Side-chain swaps in a minibinder against a bacterial resolvase domain protein

The target was a resolvase domain protein from bacteria.

Target sequence: MGANQEVISKTASQVRVQSEKRLAELETERRAHERELKRLDARLRTLVGDLPASGTDQRLATDQMADLQDQIRSLEQRMTVIREETIAVQRETLEDEDLEKALAAFDPIWQSLAPGEQARVIKALVERVAYDGRDGKVTVTFRSPSIKAVCLGQAALGKENRI

Starting minibinder sequence: GTIRIIFEFDPETGELLRPTITFENVSEALREAARRLGDPLYESLRRRLESGSPSPDRAVEEFVRELLAQ

This is the structural model for those sequences.
Amino acid sequence: MGANQEVISKTASQVRVQSEKRLAELETERRAHERELKRLDARLRTLVGDLPASGTDQRLATDQMADLQDQIRSLEQRMTVIREETIAVQRETLEDEDLEKALAAFDPIWQSLAPGEQARVIKALVERVAYDGRDGKVTVTFRSPSIKAVCLGQAALGKENRI
Amino acid sequence: GTIRIIFEFDPETGELLRPTITFENVSEALREAARRLGDPLYESLRRRLESGSPSPDRAVEEFVRELLAQ
Repeated sequence: MGANQEVISKTASQVRVQSEKRLAELETERRAHERELKRLDARLRTLVGDLPASGTDQRLATDQMADLQDQIRSLEQRMTVIREETIAVQRETLEDEDLEKALAAFDPIWQSLAPGEQARVIKALVERVAYDGRDGKVTVTFRSPSIKAVCLGQAALGKENRI
Repeated sequence: GTIRIIFEFDPETGELLRPTITFENVSEALREAARRLGDPLYESLRRRLESGSPSPDRAVEEFVRELLAQ
């Protein structure tokens, strides 16, 4: 009985901790790549400044410079991916926080609705209902975008009207 | 993302059990929203089963019909 509530609470905490861990991992990767990029850039500047005038040594230095430029380009691409992933994780976290705030306001507003009004809201959220009388099961499938919209709409309404 | 609430009841007695909610590709915040919406549905079904409908099957059919009505 109470184990289900405790498991649900632990899972929610674990998801939030996982998001914080992912952001920390991304920051660690970003700093490591930034340091390596600075090191490669410094090495490239040294090769350019010491470039031999001609001969086999000049060709070797030119090959090393091309290799360094490829490594720098690869790191810059990786840092772009890290930045994009960081933004995506942050955006998802902010949306979840807004929805959690909306849920805190939901129950008082919902309880203030007449039964007919509650029924209309529920009908708008339901996509499909399956009934199995043999097994004694009713399965209600919801439109997930509609649930999100209702919760966010309740929060906006509460801010303006102070219900 | 997919959210389902499963209500189980004893077909002979009409005793309503605790609902089960399942999620597929759904964020934790949206999962919590779905859990809160399940309470009104549970109470609606419980009231129909308790109201002395001729049978649990009939009470559930009315519940389903009302949910699907426009």

Every structure and effect on binding described here is a model's prediction, plausible but unmeasured.

The first step, F9Y+A29Y, had a positive predicted effect. In the binder's first helix, A29 had reached only the target's D96 and L99. Tyrosine also met T11, A12, E100 and L103 and hydrogen-bonded to the A12 backbone, suggesting that it filled space left empty by alanine. On the binder's first strand, Y9 kept the backbone bond to target G136 but lost contact with Y131. Both swaps were carried forward.

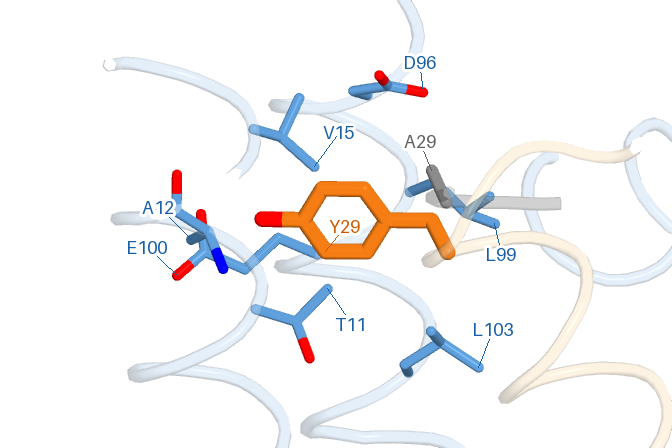
A29Y among target T11, A12, L99 and L103, with the old side chain gray, the new one orange and target residues blue. Only one of the repeated predictions is pictured each time, with dashes for its possible hydrogen bonds; only those that persist from model to model count as bonds in the text.

Y9F+I21L was strongly disfavored by the calculation, which could no longer place the binder reliably. Position 9 had merely returned to its starting residue, so suspicion fell on I21L in the second strand. I21 had no steady contact with the target, and the contacts did not explain the loss.

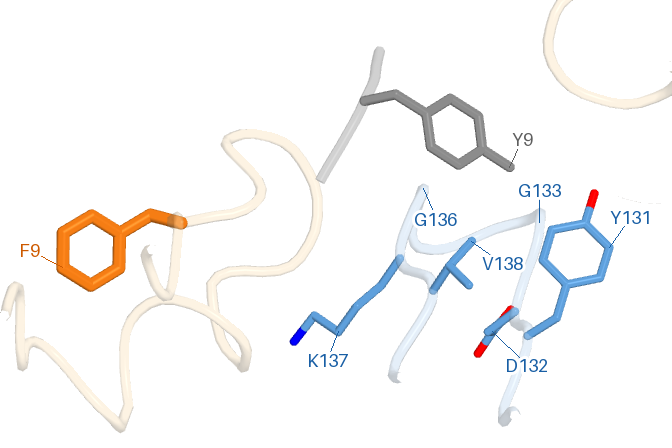
Y9F laid onto the earlier pose, near target Y131 and G136.

With L30Q+L67A, the modelled interaction got weaker. In the first helix, L30 had rested against target S144, I147 and K148, whereas glutamine only grazed L99. In the second helix, L67 had covered target V129 and V140, and alanine reached neither. Either loss of nonpolar contact could have been responsible.

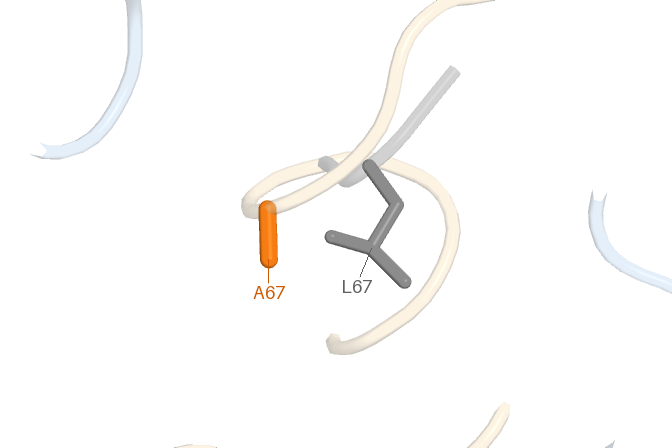
L67A with the old binder laid onto the new pose and no target residue close enough to draw.

I3Y+F7W was predicted to be highly deleterious and left the binding pose uncertain. Binder I3 and F7 had formed backbone hydrogen bonds with target F142 and V138, pairing strand with strand. Larger rings may have crowded this junction.

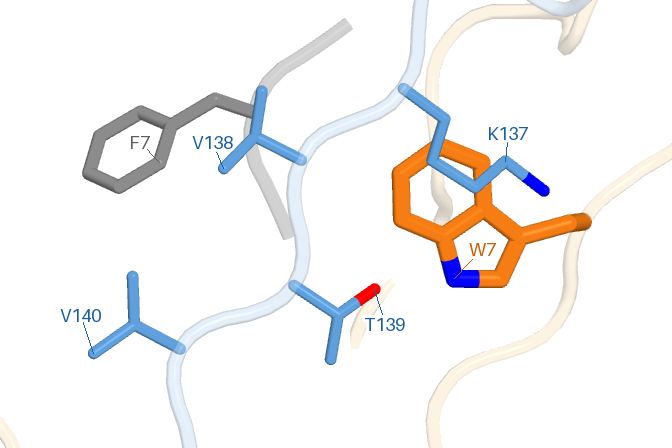
F7W laid onto the earlier pose, beside target V138 and V140.

The predicted effect of F7P+E61K was sharply negative, with no dependable pose. Proline lacks the amide hydrogen used in strand pairing, so it probably disrupted the link from binder position 7 to target V138. The other swap reversed the charge of a second-helix residue that had touched target Y131.

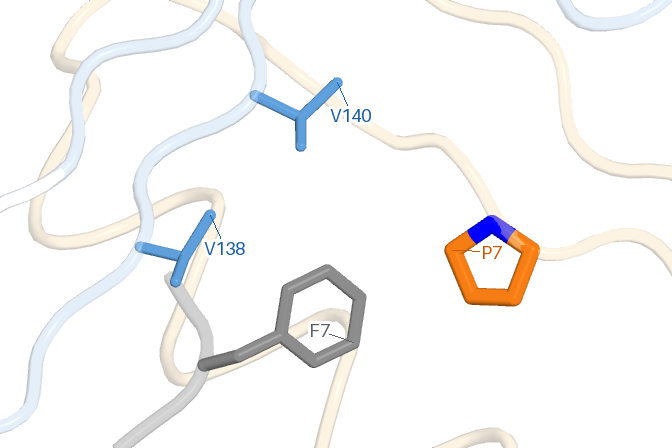
F7P laid onto the earlier pose, opposite target V138 and V140.

After L37V+L67T, the modelled interface deteriorated. L37, in the first helix, had contacted target W110, L125 and I147; valine kept L125 and found F142 but lost the others. T67 retained target V129 and exchanged V140 for V126. Shorter, beta-branched side chains may have filled these nonpolar sites less well, and they also suit helices less than leucine does.

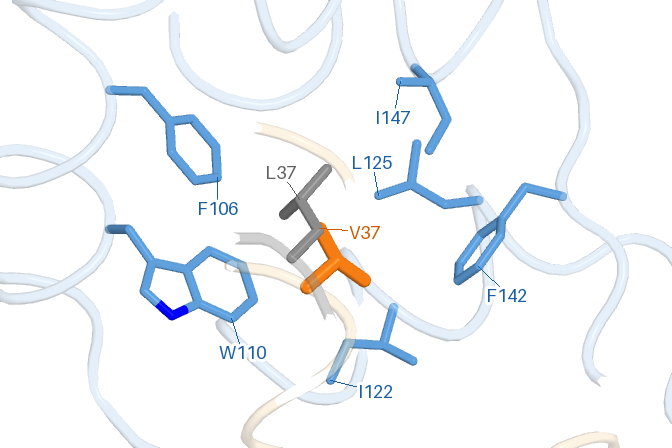
L37V amid target W110, L125, F142 and I147.

V60Y+E61F made the modelled interaction much weaker, and no trustworthy arrangement emerged. Both original residues had leaned on target Y131 from the binder's second helix. There may have been too little room for a pair of added rings.

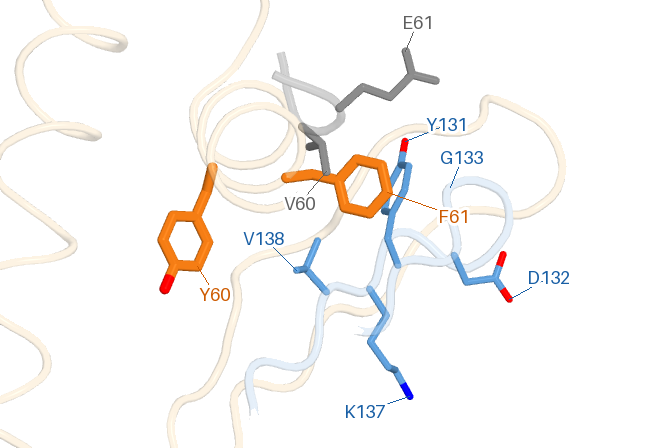
V60Y and E61F laid onto the earlier pose, near target Y131 and V138.

The calculation heavily disfavored I5N+Y29W and settled on no clear pose. Binder I5 had paired with the backbone of target V140 and lain against F142, a poor setting for polar asparagine. Tryptophan, for its part, might not have fitted among the target helices that held Y29.

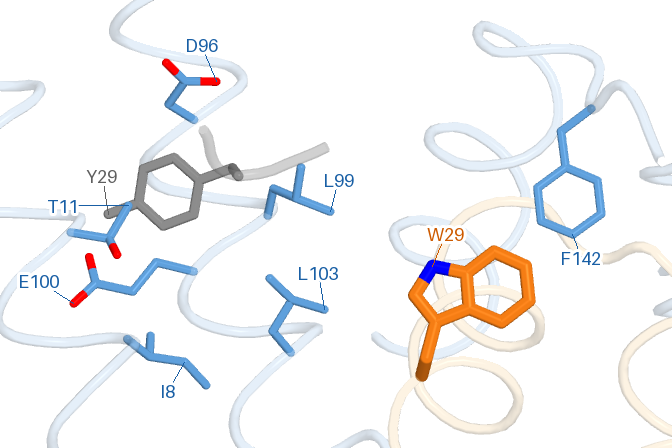
Y29W laid onto the earlier pose, among target T11, L99 and L103.

E28P+E32L was predicted to be beneficial. Both glutamates, early in the binder's first helix, had only brushed the target. P28 now rested on target V15, and L32 nestled against V7, I8, T11 and L103. This largely nonpolar patch probably suited hydrocarbon better than charge, and proline is often comfortable in a helix's first turn. The variant became the best design so far.

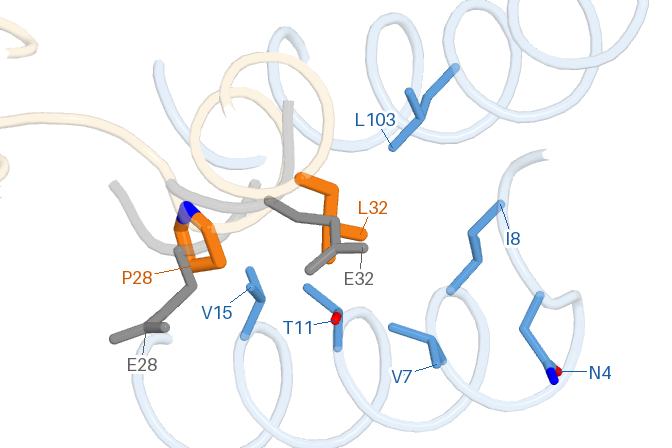
E28P and E32L facing target V7, I8, T11, V15 and L103.

With I3E+D57N, the modelled interface deteriorated badly. Binder E3 kept the backbone bond to target F142 and gained a hydrogen bond to S144, but its side chain left the F142 ring and lay against I147. Binder G1 also lost its backbone pairing with S144. N57, in the second helix, preserved the bond to target Y131, so a charge in nonpolar surroundings at position 3 seemed the likelier cause.

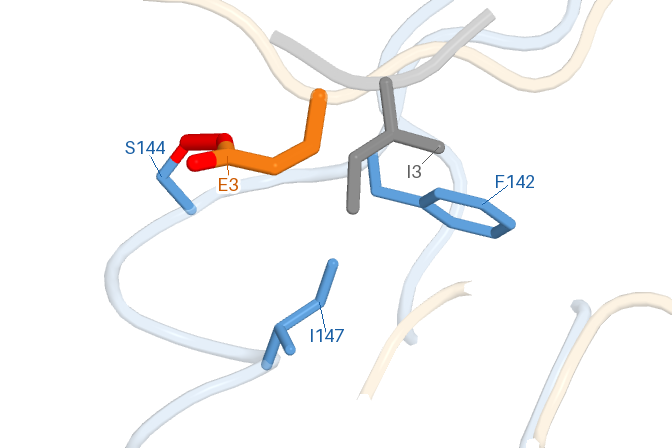
I3E beside target F142, S144 and I147.

R36M+S44M strengthened the modelled interaction. In the first helix, R36 had made a salt bridge with target D107 and touched W110. Methionine gave up the salt bridge but lay along F106, D107 and W110, with a backbone hydrogen bond to W110. Farther along, M44 reached target A119, where serine had made no lasting contact. The added nonpolar contact may have outweighed the lost charge pair, and both swaps joined the best design so far.

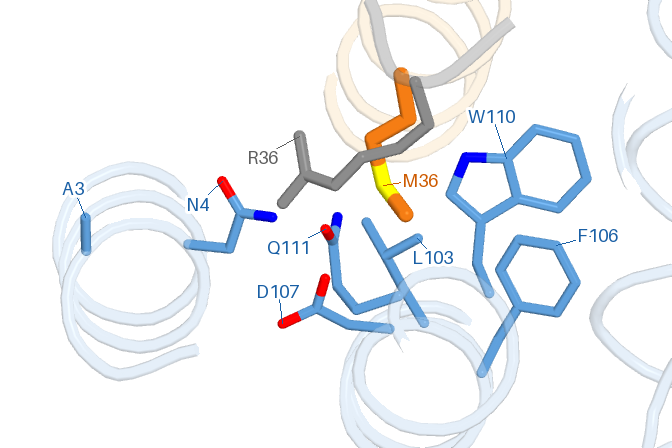
R36M against target F106, D107 and W110.

E8K+E61Q was predicted to be neutral. On the binder's strand, K8 only skimmed target G136, as glutamate had, while Q61 still touched Y131. Neither negative charge appeared necessary, and the best design so far stood.

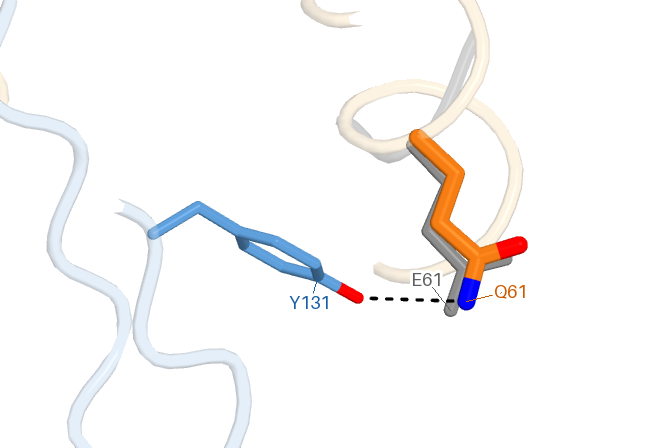
E61Q next to target Y131.

Y9W+E61K left the modelled interaction essentially unchanged and was not kept. Binder Y9 had by then been contacting and hydrogen-bonding to target Y131. Tryptophan lost that bond but spread onto K137 and V138, perhaps an even trade. K61 still met Y131, and its tolerance here pointed to proline as the trouble in F7P+E61K.

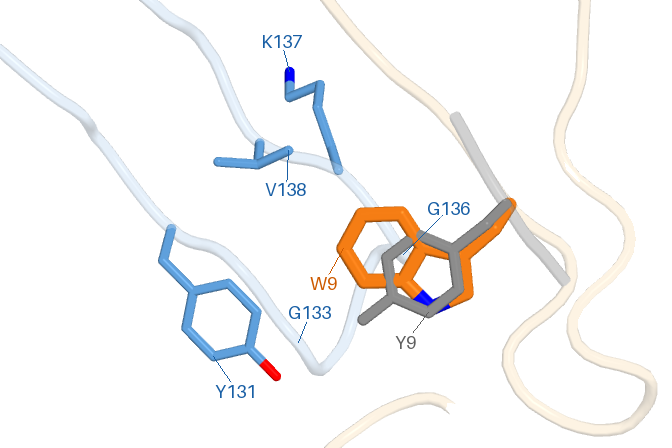
Y9W near target Y131, G136, K137 and V138.

Y9F+Y29A, a return to the starting residues, had a negative predicted effect. Binder F9 stayed against target Y131 and G136, though without the hydroxyl's hydrogen bond. A29 retained only L99 of the broad target surface that tyrosine had covered, which looked like the greater loss.

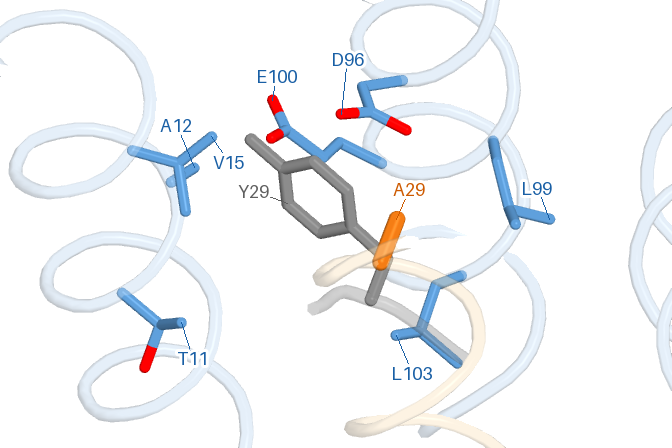
Y29A facing target T11, A12, V15, L99 and L103.

The calculation was indifferent to I6H+D57M, and neither swap was retained. On the binder's strand, histidine exchanged contact with target K137 for a hydrogen bond to T139. M57 touched target G133 instead of bonding to Y131. Position 57 thus seemed permissive, adding to the case against I3E.

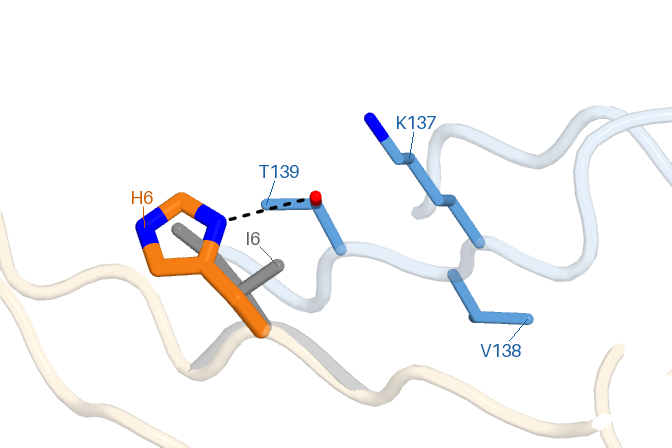
I6H alongside target K137 and T139.

The modelled interaction weakened with R4Q+Y29A. Binder Q4 kept contact with target T139 and added a hydrogen bond to T141, but A29 again reached only L99. The same decline with a different companion swap strongly suggested that Y29 mattered.

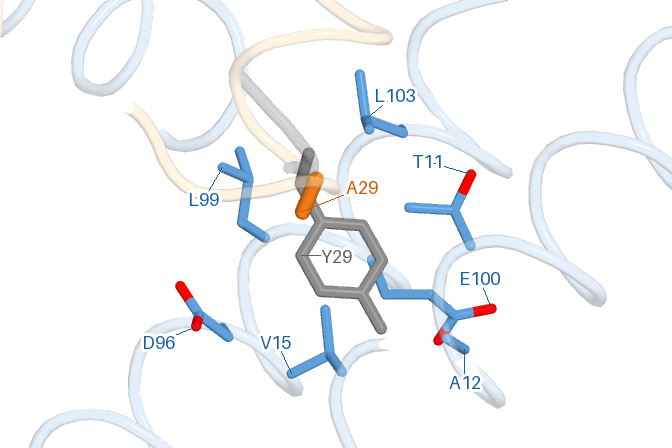
Y29A opposite target D96, L99, E100 and L103.

I5T+F7L was predicted to be deleterious. The binder's backbone bonds to target V140 and V138 survived, but T5 lost the side-chain contact with F142 and L7 lost that with V140. Strand pairing apparently needed support from nonpolar side chains of adequate size.

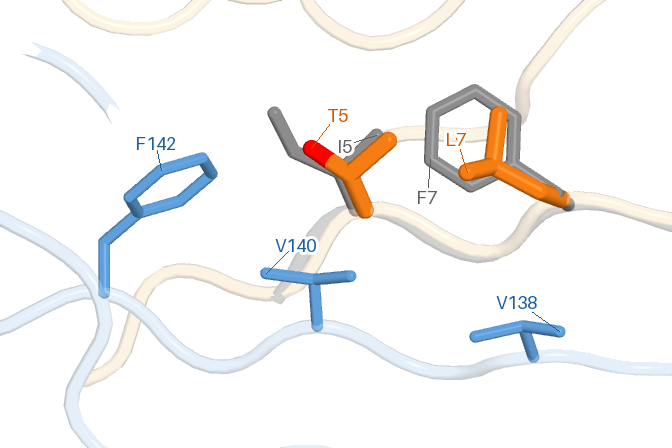
I5T and F7L across from target V138, V140 and F142.

Y9K+L30V made no appreciable difference to the modelled interface and was not adopted. Binder K9 held no steady contact with the target, while V30 kept S144 and K148 and also met I147. Unless the swaps offset each other, the ring at position 9 was dispensable and a smaller nonpolar residue sufficed at 30.

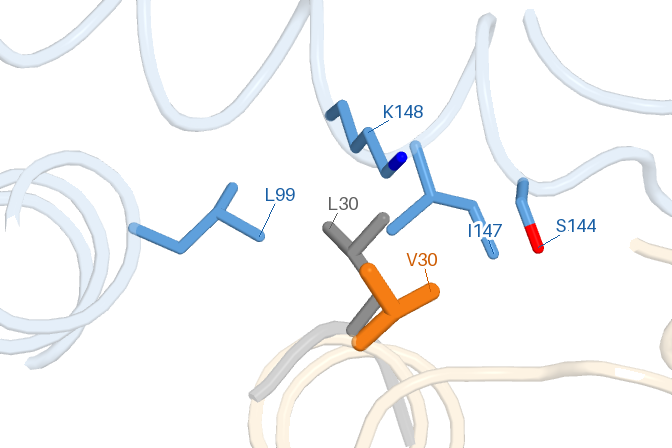
L30V near target S144, I147 and K148.

The best design overall carried F9Y+E28P+A29Y+E32L+R36M+S44M. It had a confidently modelled interface and was predicted to be far more favorable than the start.

Final sequence: GTIRIIFEYDPETGELLRPTITFENVSPYLRLAARMLGDPLYEMLRRRLESGSPSPDRAVEEFVRELLAQ

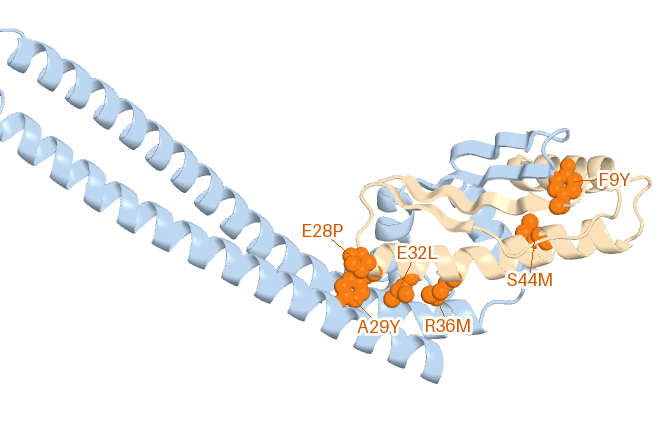
The final complex, with the target pale blue, the binder pale orange and side chains that differ from the start as orange spheres.

The predictions favored a binder whose first strand paired with the target's G136 to S144 stretch, with isoleucine at binder positions 3 and 5 and phenylalanine at 7. Along the binder's first helix, they favored tyrosine at 29 against target T11, A12, L99 and L103, with proline at 28 and leucine at 32 covering the neighboring patch from V7 to V15. They also favored nonpolar side chains at 30, 36, 37 and 44, notably methionine at 36 and leucine at 37 beside target W110. On the second helix, they favored keeping binder V60 by target Y131 and L67 over V129 and V140. Binder positions 4, 6, 8, 9, 57 and 61 appeared more forgiving.

Since swaps came in pairs, individual effects remained inferences. The calculation disfavored variants with proline in the paired strand, polar residues at 3, 5 or 30, bulkier rings at 3, 7, 29 or 60, or shortened side chains at 29, 37 or 67. Its preferred designs preserved the strand pairing and extended close, largely nonpolar contact along the first helix.